# Fitting a minibinder to a DUF2513 protein, one candidate at a time

The surface covered by this binder is mostly helical. It runs from an exposed tryptophan and a pair of acidic residues, along a helix of mixed polar and greasy side chains, to the leucine and methionine that end the chain. It belongs to a DUF2513 domain-containing protein from Apilactobacillus.

Target sequence: MKLNHECVRKCLLVLENNIGVANAVDSKKLINALDYDKDESFYALQKLSEGGFIVGGPTVLYPVGGAQKHYAPITDITWKGHEYLDAIRDDKIWKKAKSATSSLKSVSLSVMKDVASHFLTEYIKGNLM

Starting binder, 63 residues: SDEYKEELIEEAVYILRRILEKRGESDEEIREKIRKLRKIAKRLSVAIIQRLIEELEEEDEEQ

Folding the sequences together gives this model.
């Protein structure tokens, strides 16, 4: 399944606003609340978790009898997740990152994070020097 | 931790000051840009501040 980076961004923005002192986010509830295809949202959160951007989230288990979806709560946004959030929260930076990767057939979360982080630090330096 | 982040912000400030001094900016211009860096960095993650430090160090070494 192809990763939808707009869906990923939306997931992180919602999580930033909802993960707090006494709160975890129900991953199934989040998937059902998003205005994206449910499998697409599941996949986005799964890749965020596997990539180390969030703690918890949905996964697939392989018991006897076939694959089974598992919906663990999302309890944290990691240091890597916050790096990416900082870079993509601003619409201008996000548009630059998308434009810079638009000719590629598939872009990993790690690549998109590095691209967006680059535009953020260039923007900051441009305002200071 | 907040203490670690403040240490990184001060490291970024030190490097930026050196770059601006090498470029011949006035004391007033330097103080204003340092104030701006501190304000921006308080809202950033540690990871972005570390990336910024690395990039500033490269620029400082290049002159």
């Amino acid at each position: 399944m192809k990763l939808n980076h707009e869906c990923v961004r939306k997931c992180l923005l919602v999580l930033e606003n909802n993960i707090g002192v006494a709160n975890a986010v129900d991953s199934k509830k989040l998937i059902n609340a998003l205005d994206y295809d449910k499998d697409e949202s599941f996949y986005a959160l799964q890749k965020l978790s596997e990539g180390g951007f969030i703690v918890g989230g949905p996964t697939v288990l392989y018991p006897v009898g076939g694959a089974q979806k598992h919906y663990a709560p999302i309890t944290d946004i990691t240091w890597k997740g916050h790096e990416y959030l900082d870079a993509i929260r601003d619409d201008k930076i996000w548009k630059k990152a998308k434009s810079a990767t638009s000719s590629l057939k598939s872009v990993s979360l790690s690549v998109m994070k590095d691209v967006a982080s680059h535009f953020l630090t260039e923007y900051i330096k441009g305002n200071l020097m | 931790s907040d203490e670690y982040k403040e240490e990184l912000i001060e490291e970024a400030v030190y490097i930026l000051r050196r770059i601006l001094e090498k470029r011949g900016e006035s004391d007033e211009e330097i103080r204003e840009k340092i104030r701006k860096l501190r304000k921006i960095a308080k809202r950033l993650s540690v990871a972005i501040i570390q990336r910024l430090i690395e990039e500033l160090e490269e620029e400082d070494e290049e002159q």

The binder's first two helices met the target's Ile124, Asn127, Leu128 and Met129. A loop and the third helix stretched from the target's Trp79 and Asp86 to its Lys125 and Met129.

All structures and outcomes here were computed, and none was measured. Replacements always refer to the binder.

## 1. Val46Pro/Ala47Gly/Gln63Val

Against the starting design, Val46Pro/Ala47Gly/Gln63Val raised predicted affinity. Pro46 kept valine's contact with the target's Trp79, and proline often suits the start of a helix, as here in the third. Gly47 gave up alanine's contact with Trp79 and only grazed Glu83, while position 63, in the tail, had no steady contact either way. The contacts do not explain the gain. All three replacements were carried forward.

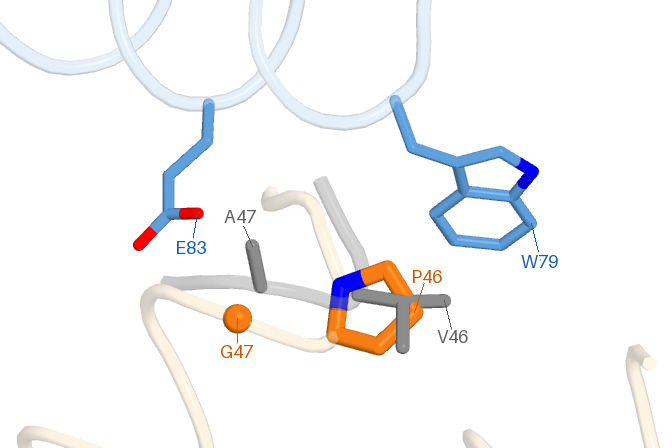
Val46Pro and Ala47Gly beside the target's Trp79 and Glu83, with old side chains gray, new ones orange and target residues blue. Dashes in these pictures mark polar contacts in a single prediction; the description keeps to bonds found in a majority of the models.

## 2. Leu37Gln/Ser45Lys/Ile48Leu/Glu55Lys

Introduced into the best design so far, Leu37Gln/Ser45Lys/Ile48Leu/Glu55Lys produced a large loss in predicted binding. The binder took a different pose, with Gln37 at the target's Ser103, Leu48 around Val115 and Lys55 at Leu104. Gone were loop residue Ser45's hydrogen bonds to the target's Asp86 and Glu55's salt bridge to its Lys125. In the old pose, Lys55 would probably have faced a repelling charge.

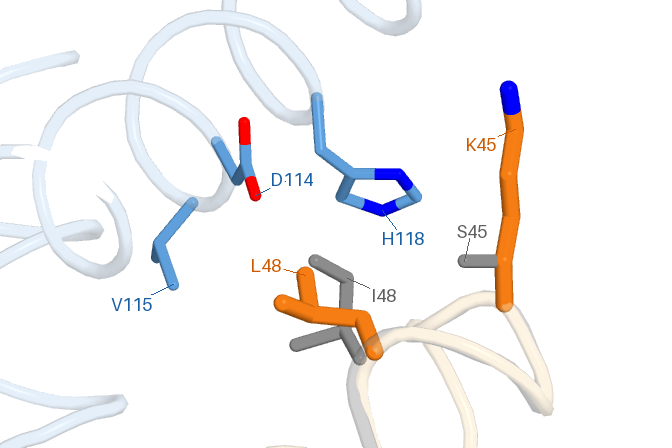
Ile48Leu and Ser45Lys with the target's Asp114, Val115 and His118, the old binder laid onto the new pose.

## 3. Arg23Leu/Leu37Ala/Leu52Ala/Glu55Gln

Arg23Leu/Leu37Ala/Leu52Ala/Glu55Gln seemed to diminish predicted affinity sharply, and no reliable pose emerged. In the second helix, Leu37 had rested on the target's Leu128, and in the third, Leu52 had covered Ile124 and Lys125. Alanines plausibly left too little hydrophobic surface, although Glu55's charge and the arginine against the target's Met129 disappeared too.

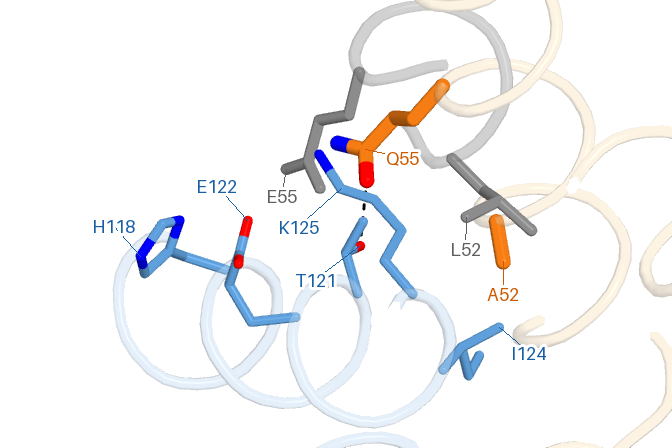
Glu55Gln and Leu52Ala near the target's Thr121, Ile124 and Lys125.

## 4. Pro46Leu/Ile48Leu/Arg51Lys/Leu52Gln

With Pro46Leu/Ile48Leu/Arg51Lys/Leu52Gln in place, the target was predicted to be engaged far worse than by the best design so far. All four sat on the third helix, and the binder's position became uncertain. Putting polar glutamine where Leu52 had met the target's Ile124 is a likely culprit, but Ile48's fit against Glu83 and Leu120 may also have suffered.

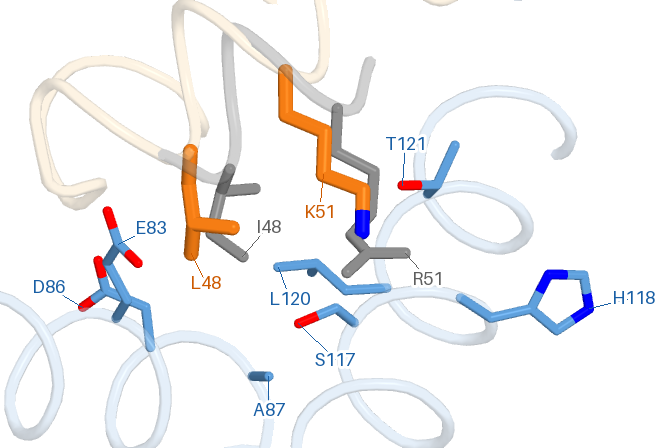
Ile48Leu and Arg51Lys near the target's Glu83, Ser117, Leu120 and Thr121.

## 5. Ile19Val/Arg23Ser/Leu37Ile/Leu56Tyr

The Ile19Val/Arg23Ser/Leu37Ile/Leu56Tyr change greatly decreased the binder's modelled affinity. Ile37 still touched the target's Leu128, and Tyr56 its Lys125. However, Tyr56 and the shortened first-helix residues 19 and 23 all lost Met129, as did the unchanged Leu16. Uncovering that greasy methionine probably contributed.

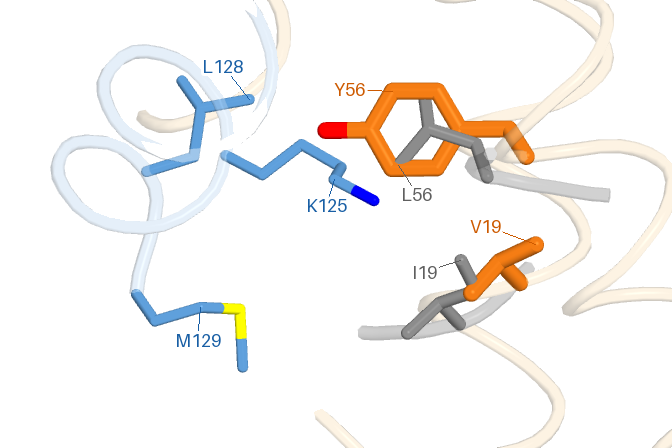
Leu56Tyr and Ile19Val around the target's Lys125, Leu128 and Met129.

## 6. Arg23Thr/Arg43Phe

Relative to the best design so far, Arg23Thr/Arg43Phe lowered predicted affinity steeply. Position 43, ending the second helix, only brushed the target's Asp86 before and after. Thr23 lost arginine's contact with Met129, and the binder's Leu56 slipped off Lys125 and Met129. Arginine's long hydrocarbon stem may supply reach that threonine lacks.

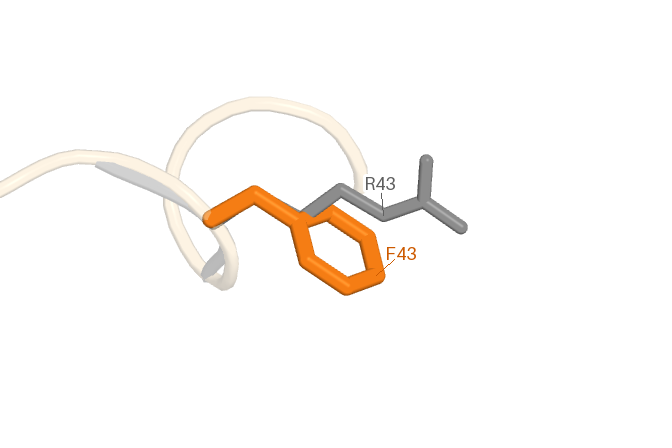
Arg43Phe, with no target residue close enough to be drawn.

## 7. Ile40Val/Leu52Ala

Introducing Ile40Val/Leu52Ala brought a large loss in computed binding and left no dependable pose. Ile40 and Leu52 had converged on the target's Ile124 from the second and third helices. Both replacements removed carbon while staying nonpolar, suggesting that size matters here as well as hydrophobicity.

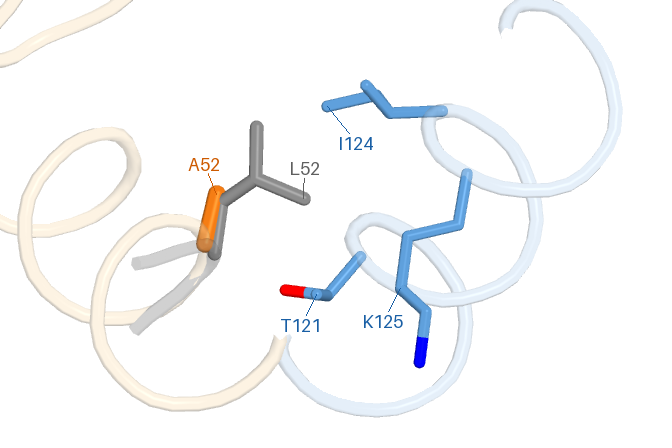
Leu52Ala beside the target's Thr121, Ile124 and Lys125.

## 8. Gly47Ala/Arg51Lys

Gly47Ala/Arg51Lys seemed to leave predicted affinity about intact. Ala47 regained contact with the target's Trp79 and Glu83. Lys51 lay along Ser117 and Thr121 as arginine had, but without its salt bridge to Asp114. Either both replacements were mild or their effects cancelled, and neither was kept.

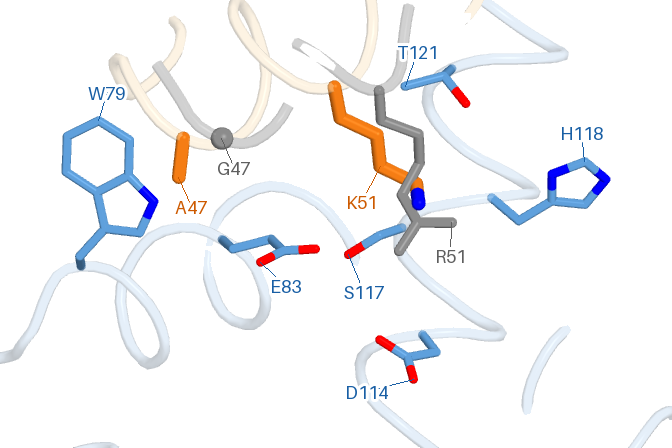
Arg51Lys and Gly47Ala with the target's Trp79, Glu83, Asp114, Ser117 and Thr121.

## 9. Arg23Ala/Lys33Phe/Arg51His/Leu52Tyr

With Arg23Ala/Lys33Phe/Arg51His/Leu52Tyr in place, modelled engagement was much poorer, with no trustworthy pose. Rings had replaced nonaromatic side chains at three contacts, including Lys33 against the target's Leu128, while Arg23 had been cut short. Tyrosine may be too bulky for Leu52's spot beside the target's Ile124, though no single cause can be separated out.

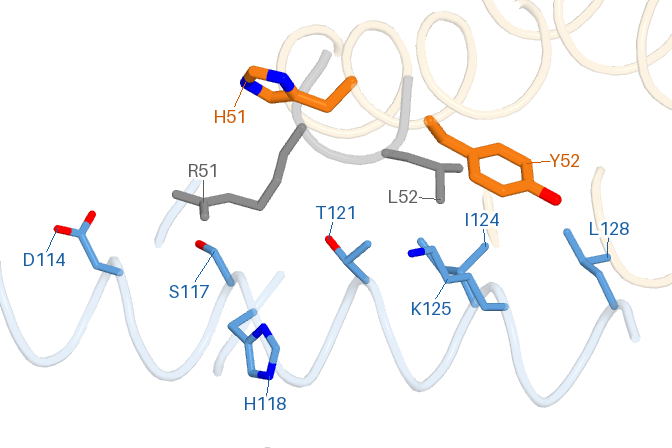
Leu52Tyr and Arg51His near the target's Ser117, Thr121, Ile124 and Lys125.

## 10. Arg23Val/Pro46Phe/Arg51His

Within the binder, Arg23Val/Pro46Phe/Arg51His caused a large decrease in predicted affinity. Phe46 retained contact with the target's Trp79, but His51 hardly reached Ser117 and Thr121 and lost the Asp114 salt bridge. Val23 and the unchanged Leu56 both let go of Met129. Lysine had preserved the packing at 51, so length and flexibility may count there.

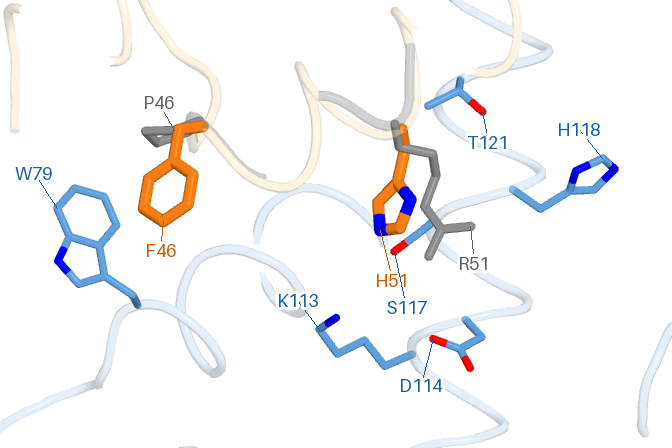
Arg51His and Pro46Phe with the target's Trp79, Asp114, Ser117 and Thr121.

## 11. Glu7Arg/Lys39Arg/Ser45His/Ile53Val

Compared with the best design so far, Glu7Arg/Lys39Arg/Ser45His/Ile53Val raised predicted affinity. Positions 7, 39 and 53, one per helix, made no steady target contact. In the loop, His45 gave up serine's side-chain hydrogen bond to the target's Asp86 but kept the backbone one. It also hydrogen-bonded to Trp79's backbone and nestled against Trp79, His82, Glu83 and Asp86.

A compact, polar ring plausibly suits this patch, although histidine was never tried alone. All four replacements were carried forward.

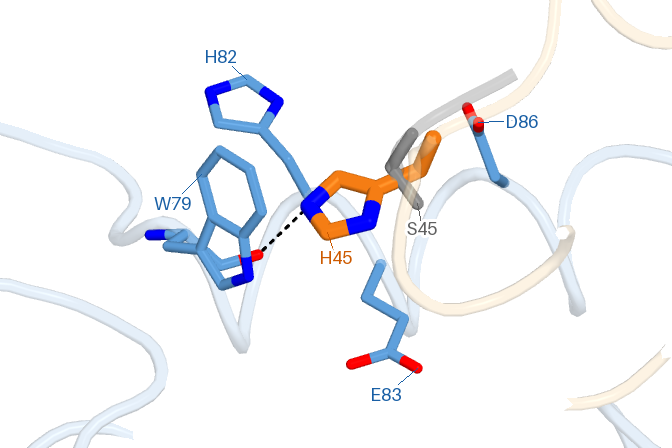
Ser45His among the target's Trp79, His82, Glu83 and Asp86.

## 12. His45Trp/Glu55Asn/Glu59Trp

Added to the new best design so far, His45Trp/Glu55Asn/Glu59Trp produced a large predicted loss in binding. Trp45 touched the same four target residues as histidine but lacked the hydrogen bond to Trp79's backbone. On the third helix, Asn55 hydrogen-bonded to the target's Thr121 and Glu122, and Trp59 lay against Lys125 and Met129. These contacts apparently could not make up for that bond and both glutamates' salt bridges to Lys125.

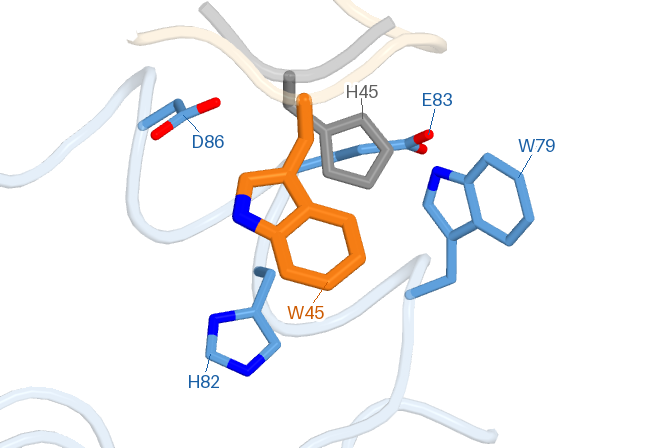
His45Trp among the target's Trp79, His82, Glu83 and Asp86.

## 13. Ile15Ala/Glu29Phe

Ile15Ala/Glu29Phe seemed to enhance predicted affinity. Neither position, in the first and second helices respectively, steadily touched the target before or after. Nearby, the binder's Ile19 regained contact with the target's Met129, and Lys33 gained a hydrogen bond to Asn127's backbone. The effect was presumably indirect, perhaps a small settling of the helices. Both replacements were carried forward.

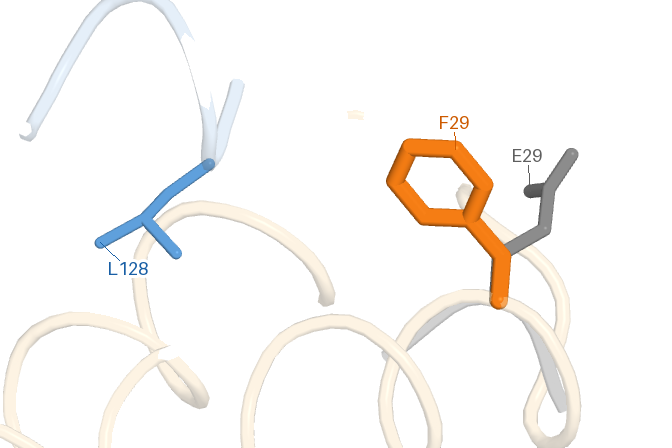
Glu29Phe with the target's Leu128.

## 14. Arg23Leu/Glu55Tyr

With Arg23Leu/Glu55Tyr in place, the target was predicted to be held far less well than by the best design so far. Leu23, although hydrophobic, lost contact with the target's Met129. Tyr55 leaned on Thr121, Glu122 and Lys125 and hydrogen-bonded to Glu122, but forfeited the Lys125 salt bridge and Thr121 hydrogen bond. The binder's Leu52 also lost Thr121 and Lys125, hinting that the ring disturbed its neighbors.

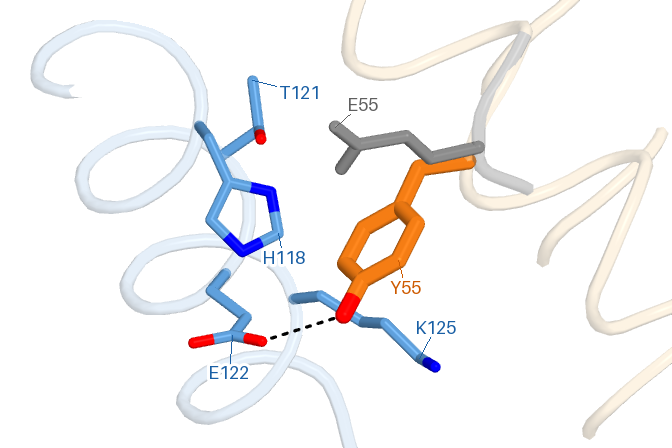
Glu55Tyr beside the target's His118, Thr121, Glu122 and Lys125.

## 15. Lys36Ser/Leu37Asp/His45Tyr/Arg51Thr

The Lys36Ser/Leu37Asp/His45Tyr/Arg51Thr change sharply decreased computed affinity, and the pose could not be settled. Lys36 had hydrogen-bonded to the backbone of the target's Asn127 and, with Leu37, covered Leu128. A short serine and a charged aspartate are unlikely partners for that leucine. His45's fit and Arg51's reach changed too, so the cause stays uncertain.

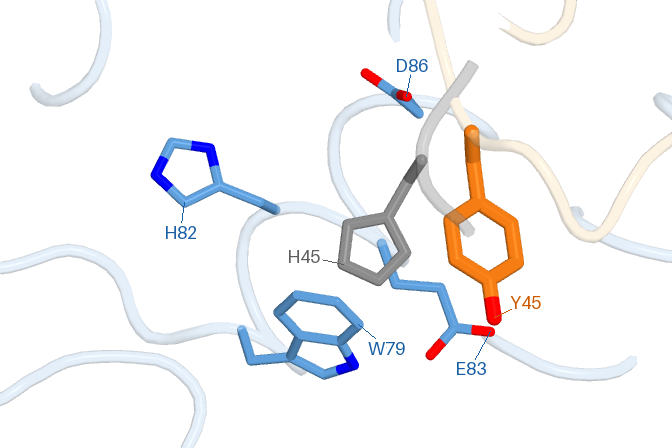
His45Tyr near the target's Trp79, His82, Glu83 and Asp86, with the variant laid onto the earlier design's pose.

## 16. Ile48Val/Glu59Trp

Against the best design so far, Ile48Val/Glu59Trp lowered predicted affinity substantially. Val48 still touched the target's Glu83 and Leu120 and added Asp86, while Trp59 again traded a salt bridge to Lys125 for packing on Lys125 and Met129. Elsewhere, His45 lost its hydrogen bond to Trp79's backbone, and Leu44 lost the target's Ile124. The smaller valine or the bulky tryptophan may have shifted the binder.

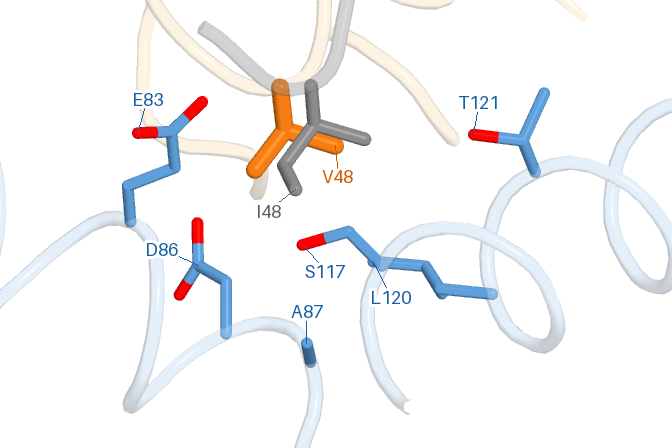
Ile48Val near the target's Glu83, Asp86 and Leu120.

## The resulting design

Candidate 13 was the best overall, combining its replacements with those of candidates 1 and 11. Its interface was confidently modelled, and its predicted binding was far better than the starting design's.

Final sequence: SDEYKERLIEEAVYALRRILEKRGESDEFIREKIRKLRRIAKRLHPGIIQRLVEELEEEDEEV

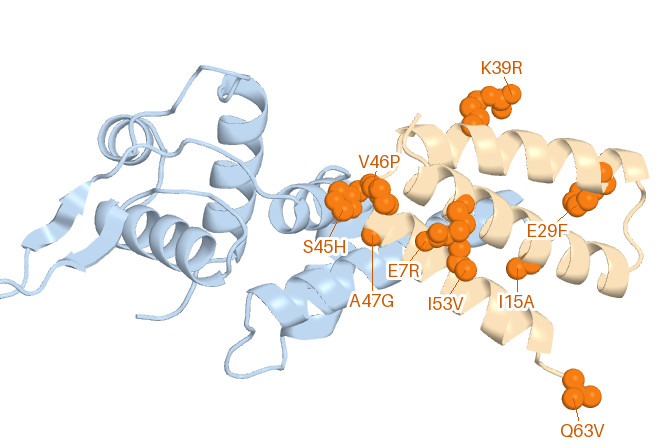
The whole final complex, with the target pale blue, the binder pale orange and side chains that differ from the start as orange spheres.

## What this target wants

Because replacements always came in groups, these preferences are inferences. At the target's Trp79 and Asp86 end, the predictions favor a binder histidine at 45, which both packs and hydrogen-bonds, followed by Pro46, glycine or alanine at 47, and Ile48 against the target's Leu120. Lysine, tryptophan and tyrosine at 45 appeared only in much poorer candidates.

Along the middle, they favor a long arginine or lysine at 51 and glutamates at 55 and 59 facing the target's Lys125. Near the target's terminus, they favor full-sized aliphatic residues: the binder's Ile40 and Leu52 on Ile124, Leu37 on Leu128, and Leu16, Ile19 and Leu56 around Met129. Long Arg23 also covers Met129, while Lys33 and Lys36 reach the backbone of the target's Asn127.

The predictions argue against shortening Arg23, shrinking or adding polarity to the hydrophobic contacts, and swapping the salt bridges to Lys125 for aromatic bulk. Every candidate that changed Leu52 lost a reliable pose, making it the position they most favor leaving alone.